Substitutions in a nanobody against virulence-associated protein A

A single tryptophan sits among the leucines of this site on virulence-associated protein A from Alphaproteobacteria, a surface made of helices and adjoining loops. Nothing here was measured in an experiment, as both the structures and the binding effects are computational predictions.

Target sequence: MTTRNPERCPSHPGEILAEALENLDISKTEIARILQISRQHLHGVLKGTRPVTAATAARIGKLLGNGPALWLQLQANYDTWHALRDIDVSSIPTLTVGSVDAQIEHSH

Starting nanobody (VHH): EVQLVESGGGLVQPGGSLRLSCAASGFTFKVFNMSWVRQAPGKGLEWVATIRASGSKTDYVDSVKGRFTISRDNAKKSLYLQMNSLRAEDTAVYYCAAHLGKGPRDLELLQYRGQGTLVTVSS

Backbone model:
């Protein structure tokens, strides 16, 4: 697995999907029909306003032949990057076997 | 089942030429960007060249610019690397790779990589 630069915001999976779909000679309306999702749902995924769920990843992975795993990893990378920057976890301790016997200290 | 099968490697003298091929199956080839990467004996992987899914844009590592040409044929689901003016330092196993995004360095996950074909450049 390739290690990515953690400082760089990863692409939303919708951006990657939009590029892939541009290489098909098929309208977005027809793609949504083939994927058995609404045009509104597909549009939201492509714009990055909707996440790629496991169900959507399965449909896209079947269409493109690459399976669901990449799409879910891209979504997880995107969501994790934002969560770690948007959520303050400094007051949550990391617990270990040794730390159960000692006073828990806040990480950094 | 997804397969990428490289061929065209061999032994060649410095200054010579080889043409590598990669046959793809089991996925929608024309939507993927494709790259060649190589691994010299005892060394890590080095990116060599990338071609966009449409074939409209190519990029090369500086050490091969002007000598190597990447191309693809989406109808035949095939990727090629024309290697001219070969040098001893080009000796490596060459791998065909399929990916989304702009390239391996942009943290897009590599989706598929073949088993490789050996190129030996030696007097």
């Amino acid at each position: 697995m390739t290690t990515r630069n953690p400082e760089r915001c990863p692409s939303h999976p919708g951006e990657i999907l939009a590029e892939a779909l541009e290489n098909l000679d098929i309208s977005k309306t027809e793609i949504a029909r083939i994927l058995q999702i609404s045009r509104q749902h597909l549009h939201g995924v492509l714009k990055g306003t909707r996440p790629v769920t496991a169900a959507t990843a399965a449909r896209i992975g079947k269409l493109l032949g690459n399976g669901p795993a990449l799409w879910l990893q891209l979504q997880a990378n995107y969501d994790t990057w934002h969560a770690l920057r948007d959520i303050d976890v400094s007051s949550i301790p990391t617990l270990t076997v040794g730390s159960v016997d000692a006073q828990i200290e806040h990480s950094h | 089942e997804v397969q990428l099968v490289e061929s065209g490697g061999g032994l060649v003298q410095p200054g010579g030429s080889l043409r590598l091929s990669c046959a793809a199956s089991g996925f929608t080839f024309k939507v993927f960007n494709m790259s060649w990467v190589r691994q010299a004996p005892g060394k890590g992987l080095e990116w060599v060249a990338t071609i966009r899914a449409s074939g409209s844009k190519t990029d090369y590592v500086d050490s091969v610019k002007g000598r190597f040409t990447i191309s693809r044929d989406n109808a035949k689901k095939s990727l090629y690397l024309q290697m001219n003016s070969l040098r001893a330092e080009d000796t490596a196993v060459y791998y065909c790779a399929a990916h989304l995004g702009k390239g391996p360095r942009d943290l897009e996950l590599l989706q598929y990589r073949g088993q490789g074909t050996l190129v030996t450049v030696s007097s």

Residues are numbered sequentially along each chain, not by an antibody scheme. In the starting model, CDR1 of the binder used T28 to pack on target L64 and hydrogen-bond to its backbone, V31 to contact target A20, L24 and L64, and F32 to cover target N66. In CDR2, R52 formed a salt bridge with target E19. In CDR3, L100 lay against target I16, L70 and W71, while Q111 and Y112 met target N66. Each design was made from the running best, initially this nanobody, and all substitutions were in the binder.

1. For the F32L/Y112H variant, the interface was predicted to bind far worse. Both original aromatic rings had rested on target N66, and without them the binder could not be placed reliably. The smaller replacements may have covered that loop poorly, although neither could be blamed alone. The starting nanobody remained the running best.

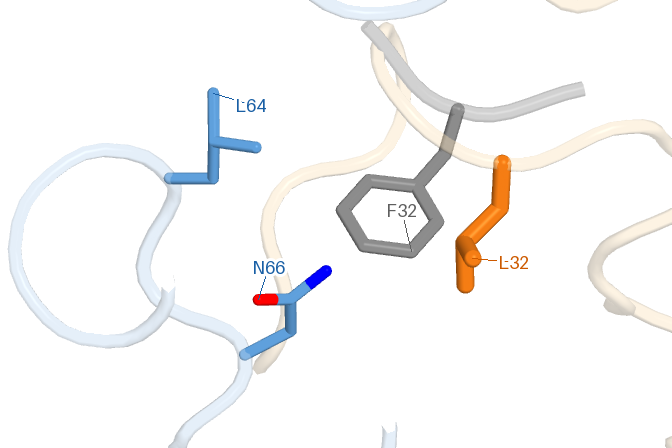
F32L is shown beside target L64 and N66, with the old side chain in gray, the new one in orange and target residues in blue. Here and below, any dashes link polar atoms that lie close in one sampled model; the text counts only contacts that most of the models share.

2. For the L107W/L109H variant, predicted binding persisted about unchanged. Binder L107 had only brushed target T3, and the much larger tryptophan only brushed T2. H109 settled against target I16, replacing marginal contacts with T2 and L70, and other binder residues picked up target M1, R4 and S11. These additions, mostly near the target's N-terminus, brought no net benefit, and the pair was not kept.

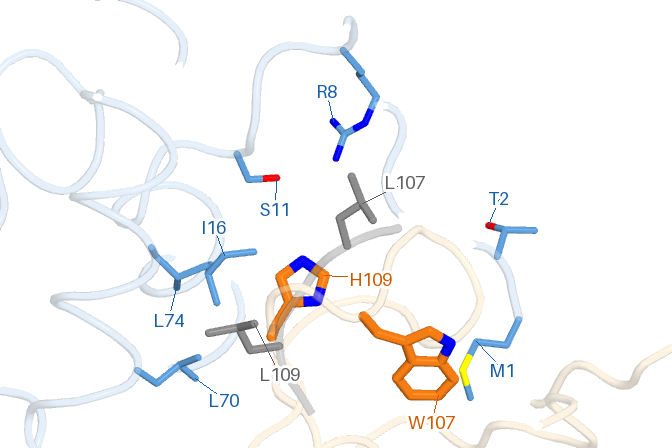
L107W and L109H are shown with target M1, T2, R8, S11, I16, L70 and L74.

3. Modelling V31A/E108G suggested better binding to the target. Of the valine's three partners, alanine kept only target A20, but binder K30 now reached L24 and binder F32 reached L64. A smaller residue may have let its CDR1 neighbours settle closer. Binder E108 had merely grazed target R8, and glycine made no stable contact, so shedding a poorly used charge could also have helped. Both substitutions were carried forward.

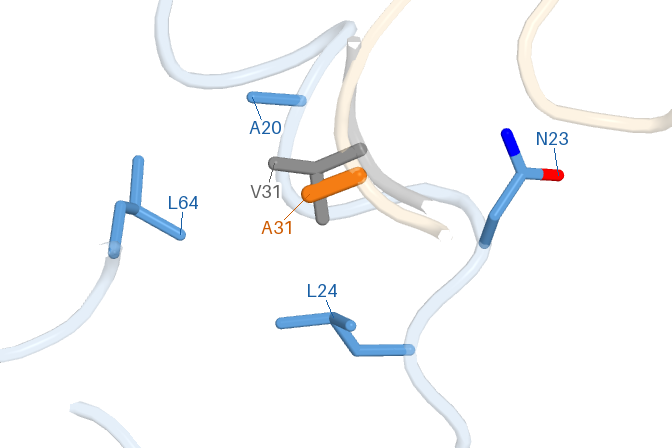
V31A is shown with target A20, N23, L24 and L64.

4. Following F32I, the binder was predicted to bind far more weakly. Phenylalanine had spanned target L64 and N66, whereas isoleucine scarcely reached N66. New packing of binder L109 on target Q73 and L74 did not compensate. Since isoleucine is also hydrophobic, this single substitution suggested that the reach and flat face of the ring mattered. F32 was retained.

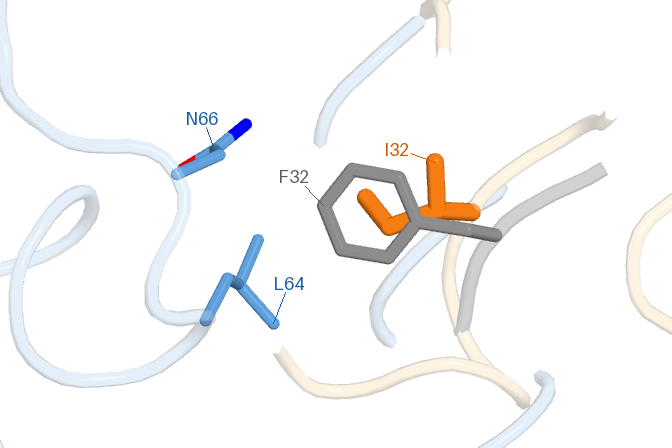
F32I is shown with target L64 and N66.

5. The binder was altered by K30E/A31V, and its predicted grip was greatly loosened. K30 had lain against target L24 and A31 against target A20, but the variant gave no dependable pose. Glutamate may have been unwelcome near the acidic target D25, or valine may have crowded the loop. Both substitutions were dropped.

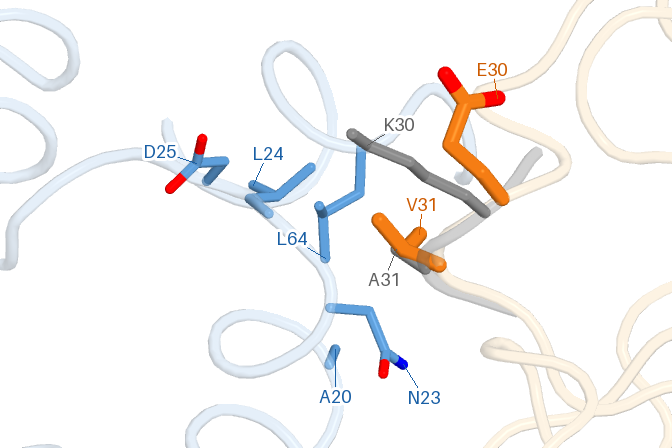
K30E and A31V are shown with target A20, N23, L24, D25 and L64.

6. The substitution set A53G/K102S outperformed the running best in predicted binding. Alanine had pressed on target N23, and glycine hardly touched it. Binder A31 gained a backbone hydrogen bond to that asparagine and binder N33 bonded to target E19, although A31 lost its packing on target A20 and F32 its packing on L64. Removing the methyl group plausibly made room for polar contacts. Position 102 went from no stable contact to a faint one with target E19. The pair was carried forward together.

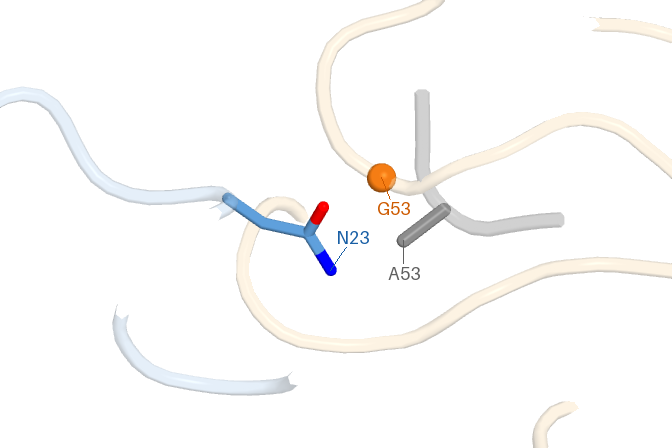
A53G is shown with target N23.

7. For the G108L variant, the interface was predicted to bind better. Where glycine had made no lasting contact, leucine packed against target L70, Q73 and L74. These lie on one face of a helix and offer a largely nonpolar surface, so covering them probably explained the gain. Binder F32 also regained target L64, and Y112 bonded to the backbone of target G65, while T28 gave up one hydrogen bond to L64. This design became the running best.

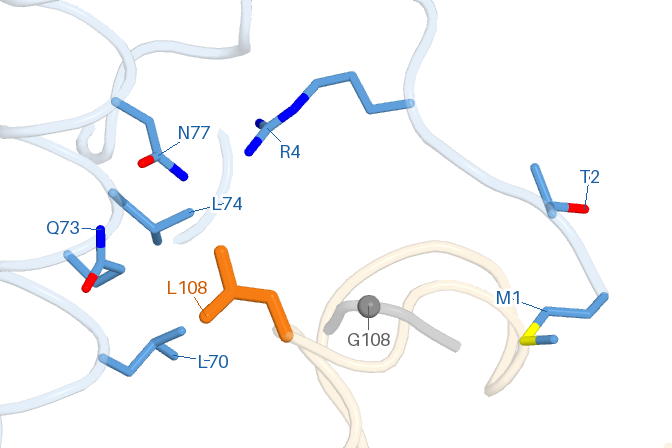
G108L is shown with target M1, T2, R4, L70, Q73, L74 and N77.

8. For the G53A variant, predicted binding deteriorated sharply. The restored methyl group packed on target N23 again, but binder K30 lost its contact with N23, and binder A31 lost both its hydrogen bond to N23 and its packing on target L24. Gains at binder T28 and L100 did not offset this. One added contact in CDR2 seemed to disrupt the fit of CDR1, which supported a role for the glycine in design 6. G53 stayed.

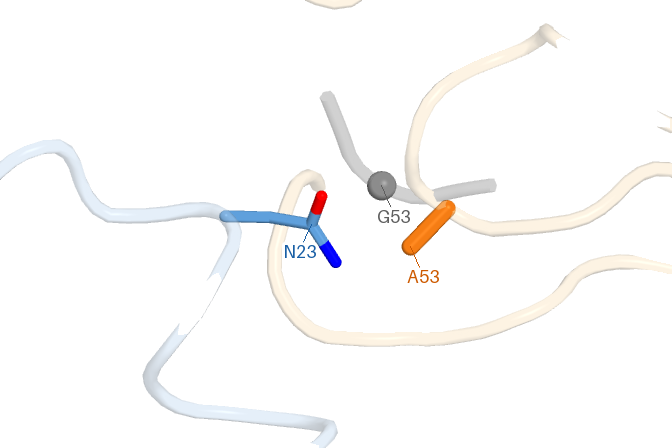
G53A is shown with target N23.

9. Modelling A31V/L108E suggested much poorer binding. Valine kept the alanine's contacts and added target L64, yet binder F27 and T28 lost contacts along the target's L63 to G65 stretch. Glutamate hydrogen-bonded to target N77 but abandoned the leucine's packing on L70, Q73 and L74. Crowding in CDR1 and a charge beside a nonpolar patch were both plausible causes, and neither substitution was kept.

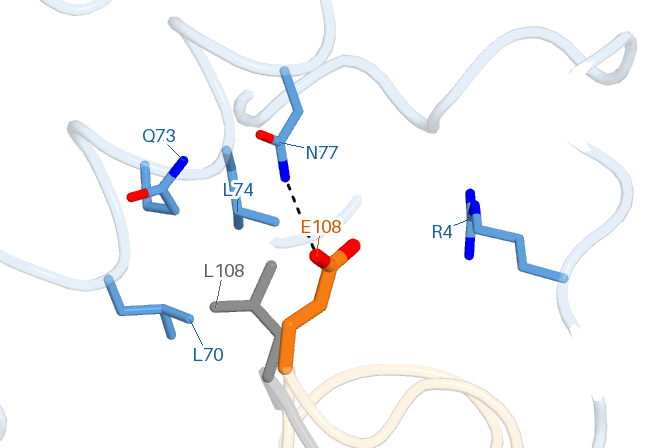
L108E is shown with target R4, L70, Q73, L74 and N77.

10. Following K30Y, the binder was expected to bind far more weakly. Lysine had packed on both target N23 and L24, while tyrosine held only L24, and binder L100 picked up target L70. A flexible chain may follow this helix end better than a rigid ring, but the modest contact changes did not explain so large a drop. K30 was retained.

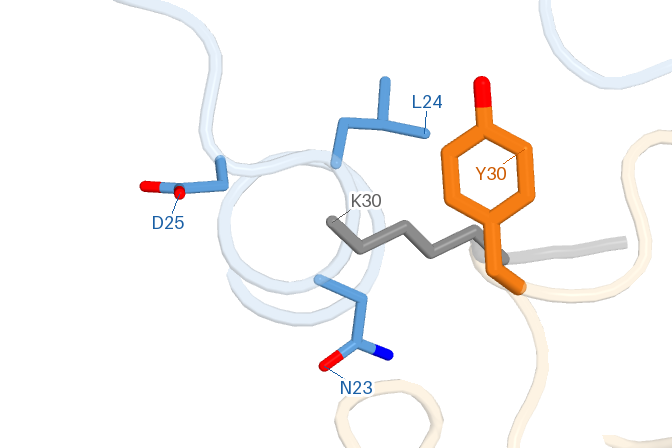
K30Y is shown with target N23, L24 and D25.

11. The binder was altered by S54Q/R105S, and its predicted grip stayed about as it was. Binder S54 had only skimmed target N23, whereas glutamine packed on it and hydrogen-bonded to target D25 and the backbone of E22. At position 105, packing on target T2 faded to a slight touch. The effects may have cancelled, or the new bonds may simply have replaced bonds to water. The running best was unchanged.

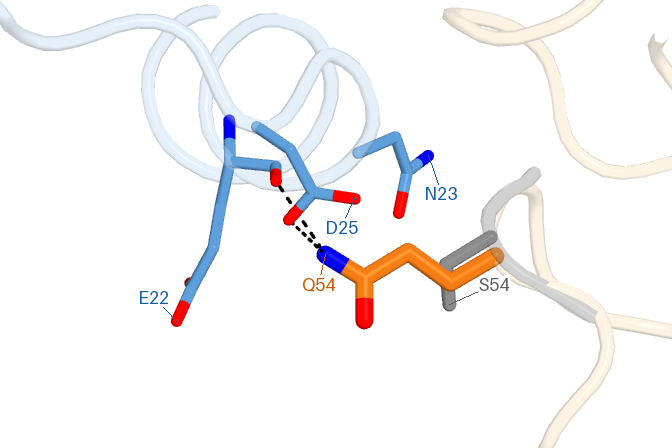
S54Q is shown with target E22, N23 and D25.

12. The substitution set T28V/L108G underperformed the running best in predicted binding. Valine resembles threonine in shape and kept the packing and backbone pairing with target L64, but without a hydroxyl it lost the hydrogen bond to the backbone of target L63. Glycine left target L70, Q73 and L74 for fleeting contacts near the N-terminus. Undoing design 7 could have accounted for the decline, so the hydroxyl's value remained uncertain. The pair was discarded.

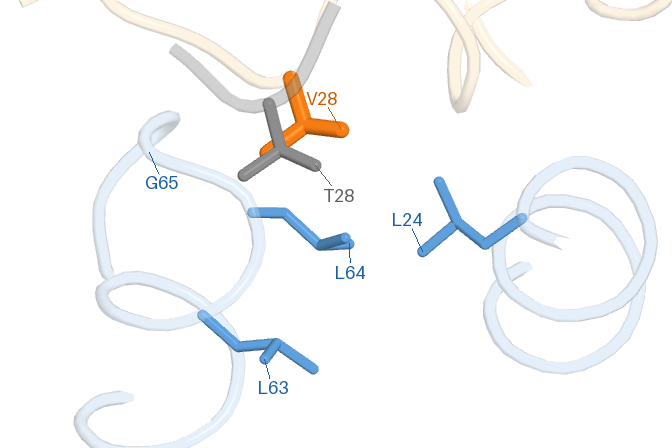
T28V is shown with target L24, L63, L64 and G65.

13. For the A31N/F32S variant, the interface was predicted to bind far worse. A31 had engaged target N23 and L24, and F32 had covered target L64 and N66, but no trustworthy placement emerged for the variant. Losing the ring was a likely cause given design 4, although the larger, polar residue at 31 may have contributed. Neither was kept.

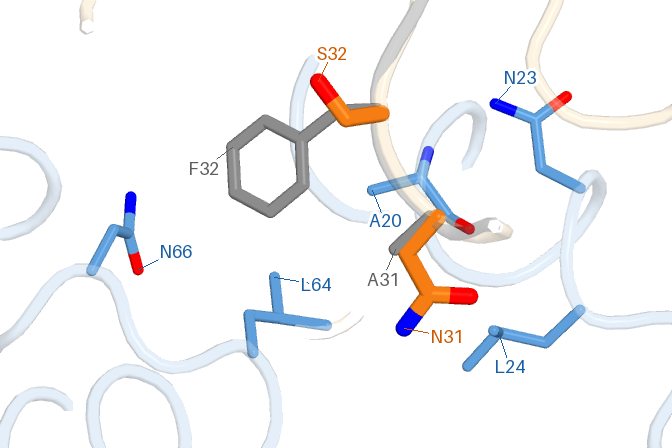
A31N and F32S are shown with target A20, N23, L24, L64 and N66, the variant laid onto the earlier design's pose.

14. For the F27N/R105D variant, predicted binding deteriorated greatly. Aspartate formed salt bridges with target R4 and R8, in place of the arginine's packing on T2. However, asparagine lost the phenylalanine's contact with target G65, binder T28 lost its bonds to target L63 and L64, and binder F32 came off L64. Charge pairing near the N-terminus apparently could not make up for a disturbed CDR1, and the pair was dropped.

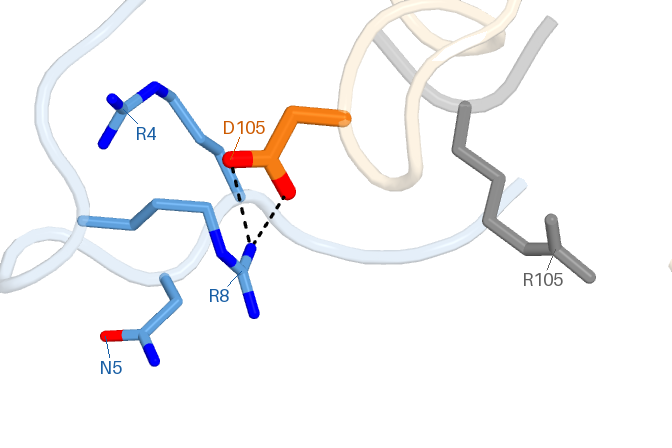
R105D is shown with target R4, N5 and R8, the old binder laid onto the new pose.

15. Modelling L109F suggested poorer binding. Leucine had bridged target I16 and L74, while phenylalanine lay on target L70, which binder L108 no longer contacted. Binder F32 also lost target L64, and N33 lost its bond to target N23. The bigger ring seemed to compete with its neighbour for the same surface, and L109 was retained.

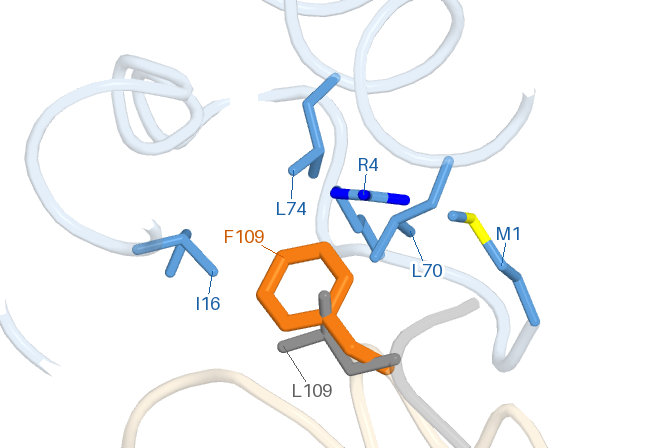
L109F is shown with target M1, R4, I16, L70 and L74.

16. Following T28D/G53N, the binder was predicted to bind far more weakly. T28 had bonded to the backbone of target L63 and L64, and G53 had sat just within reach of target N23. The variant's pose was too uncertain to read. A charged aspartate cannot donate a hydrogen bond as threonine's hydroxyl does, and asparagine added bulk where even alanine had been costly, so either could have been responsible. Both were dropped.

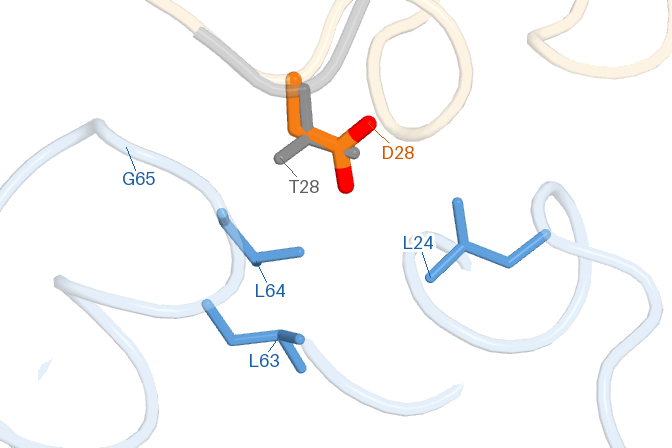
T28D is shown with target L24, L63, L64 and G65, the variant laid onto the earlier design's pose.

17. The binder was altered by A31L/S54N, and its predicted grip was greatly loosened. Leucine kept the alanine's contacts with target N23 and L24 and added A20 and L64, while N54 turned a faint touch on N23 into packing and a backbone hydrogen bond. Yet binder F27 and T28 lost the same contacts along target L63 to G65 as in design 9. That repetition suggested that bulk at 31 pushed this part of CDR1 away. The pair was not kept.

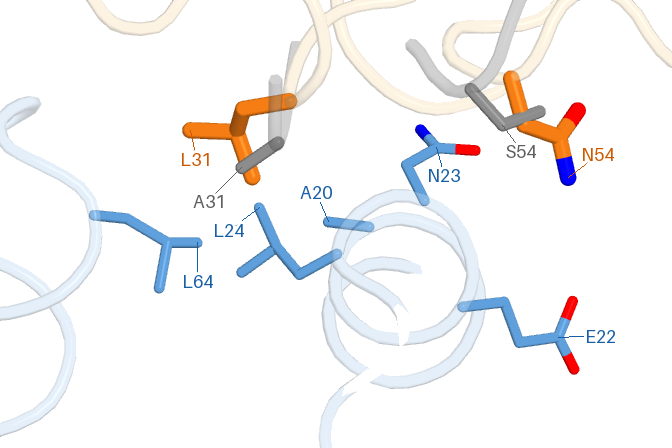
A31L and S54N are shown with target A20, E22, N23, L24 and L64.

The best design overall was design 7, which differed from the start by V31A/A53G/K102S/E108L. It was predicted to bind far better than the starting nanobody, with a confidently modelled interface.

Final sequence: EVQLVESGGGLVQPGGSLRLSCAASGFTFKAFNMSWVRQAPGKGLEWVATIRGSGSKTDYVDSVKGRFTISRDNAKKSLYLQMNSLRAEDTAVYYCAAHLGSGPRDLLLLQYRGQGTLVTVSS

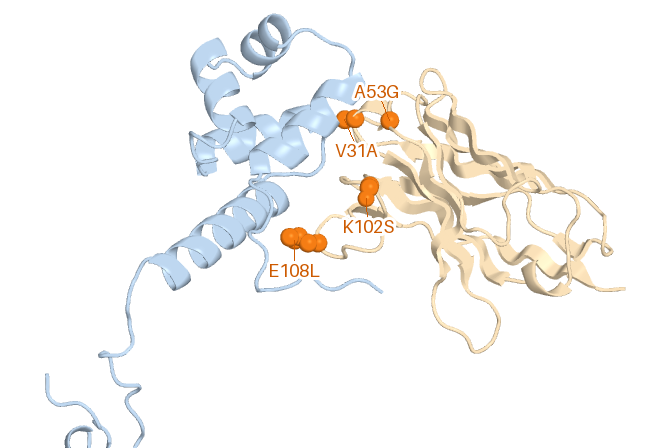
The whole final complex is shown with the target in pale blue, the binder in pale orange and the side chains that differ from the start as orange spheres.

The predictions favored a binder whose CDR1 lay closely against target N23, L24 and the L63 to N66 stretch. Single substitutions supported phenylalanine at 32, lysine over tyrosine at 30, and glycine at 53 in neighbouring CDR2. Alanine at 31, threonine at 28 and phenylalanine at 27 also appeared preferred, although they were only ever changed in pairs. In CDR3, leucine was favored at 108 to cover target L70, Q73 and L74, and at 109 to bridge I16 and L74. Binder N33, L100, Q111 and Y112 completed the main interface, with L100 on target W71, but their individual preferences were not tested.

The things to avoid, by these predictions, were extra bulk at binder positions 31, 53 and 109, loss of the ring at 32, and glycine or glutamate at 108. New contacts from position 54 or with the target's N-terminal loop brought no evident net gain, and added contacts never made up for loosening CDR1 from the target's L63 to G65 backbone.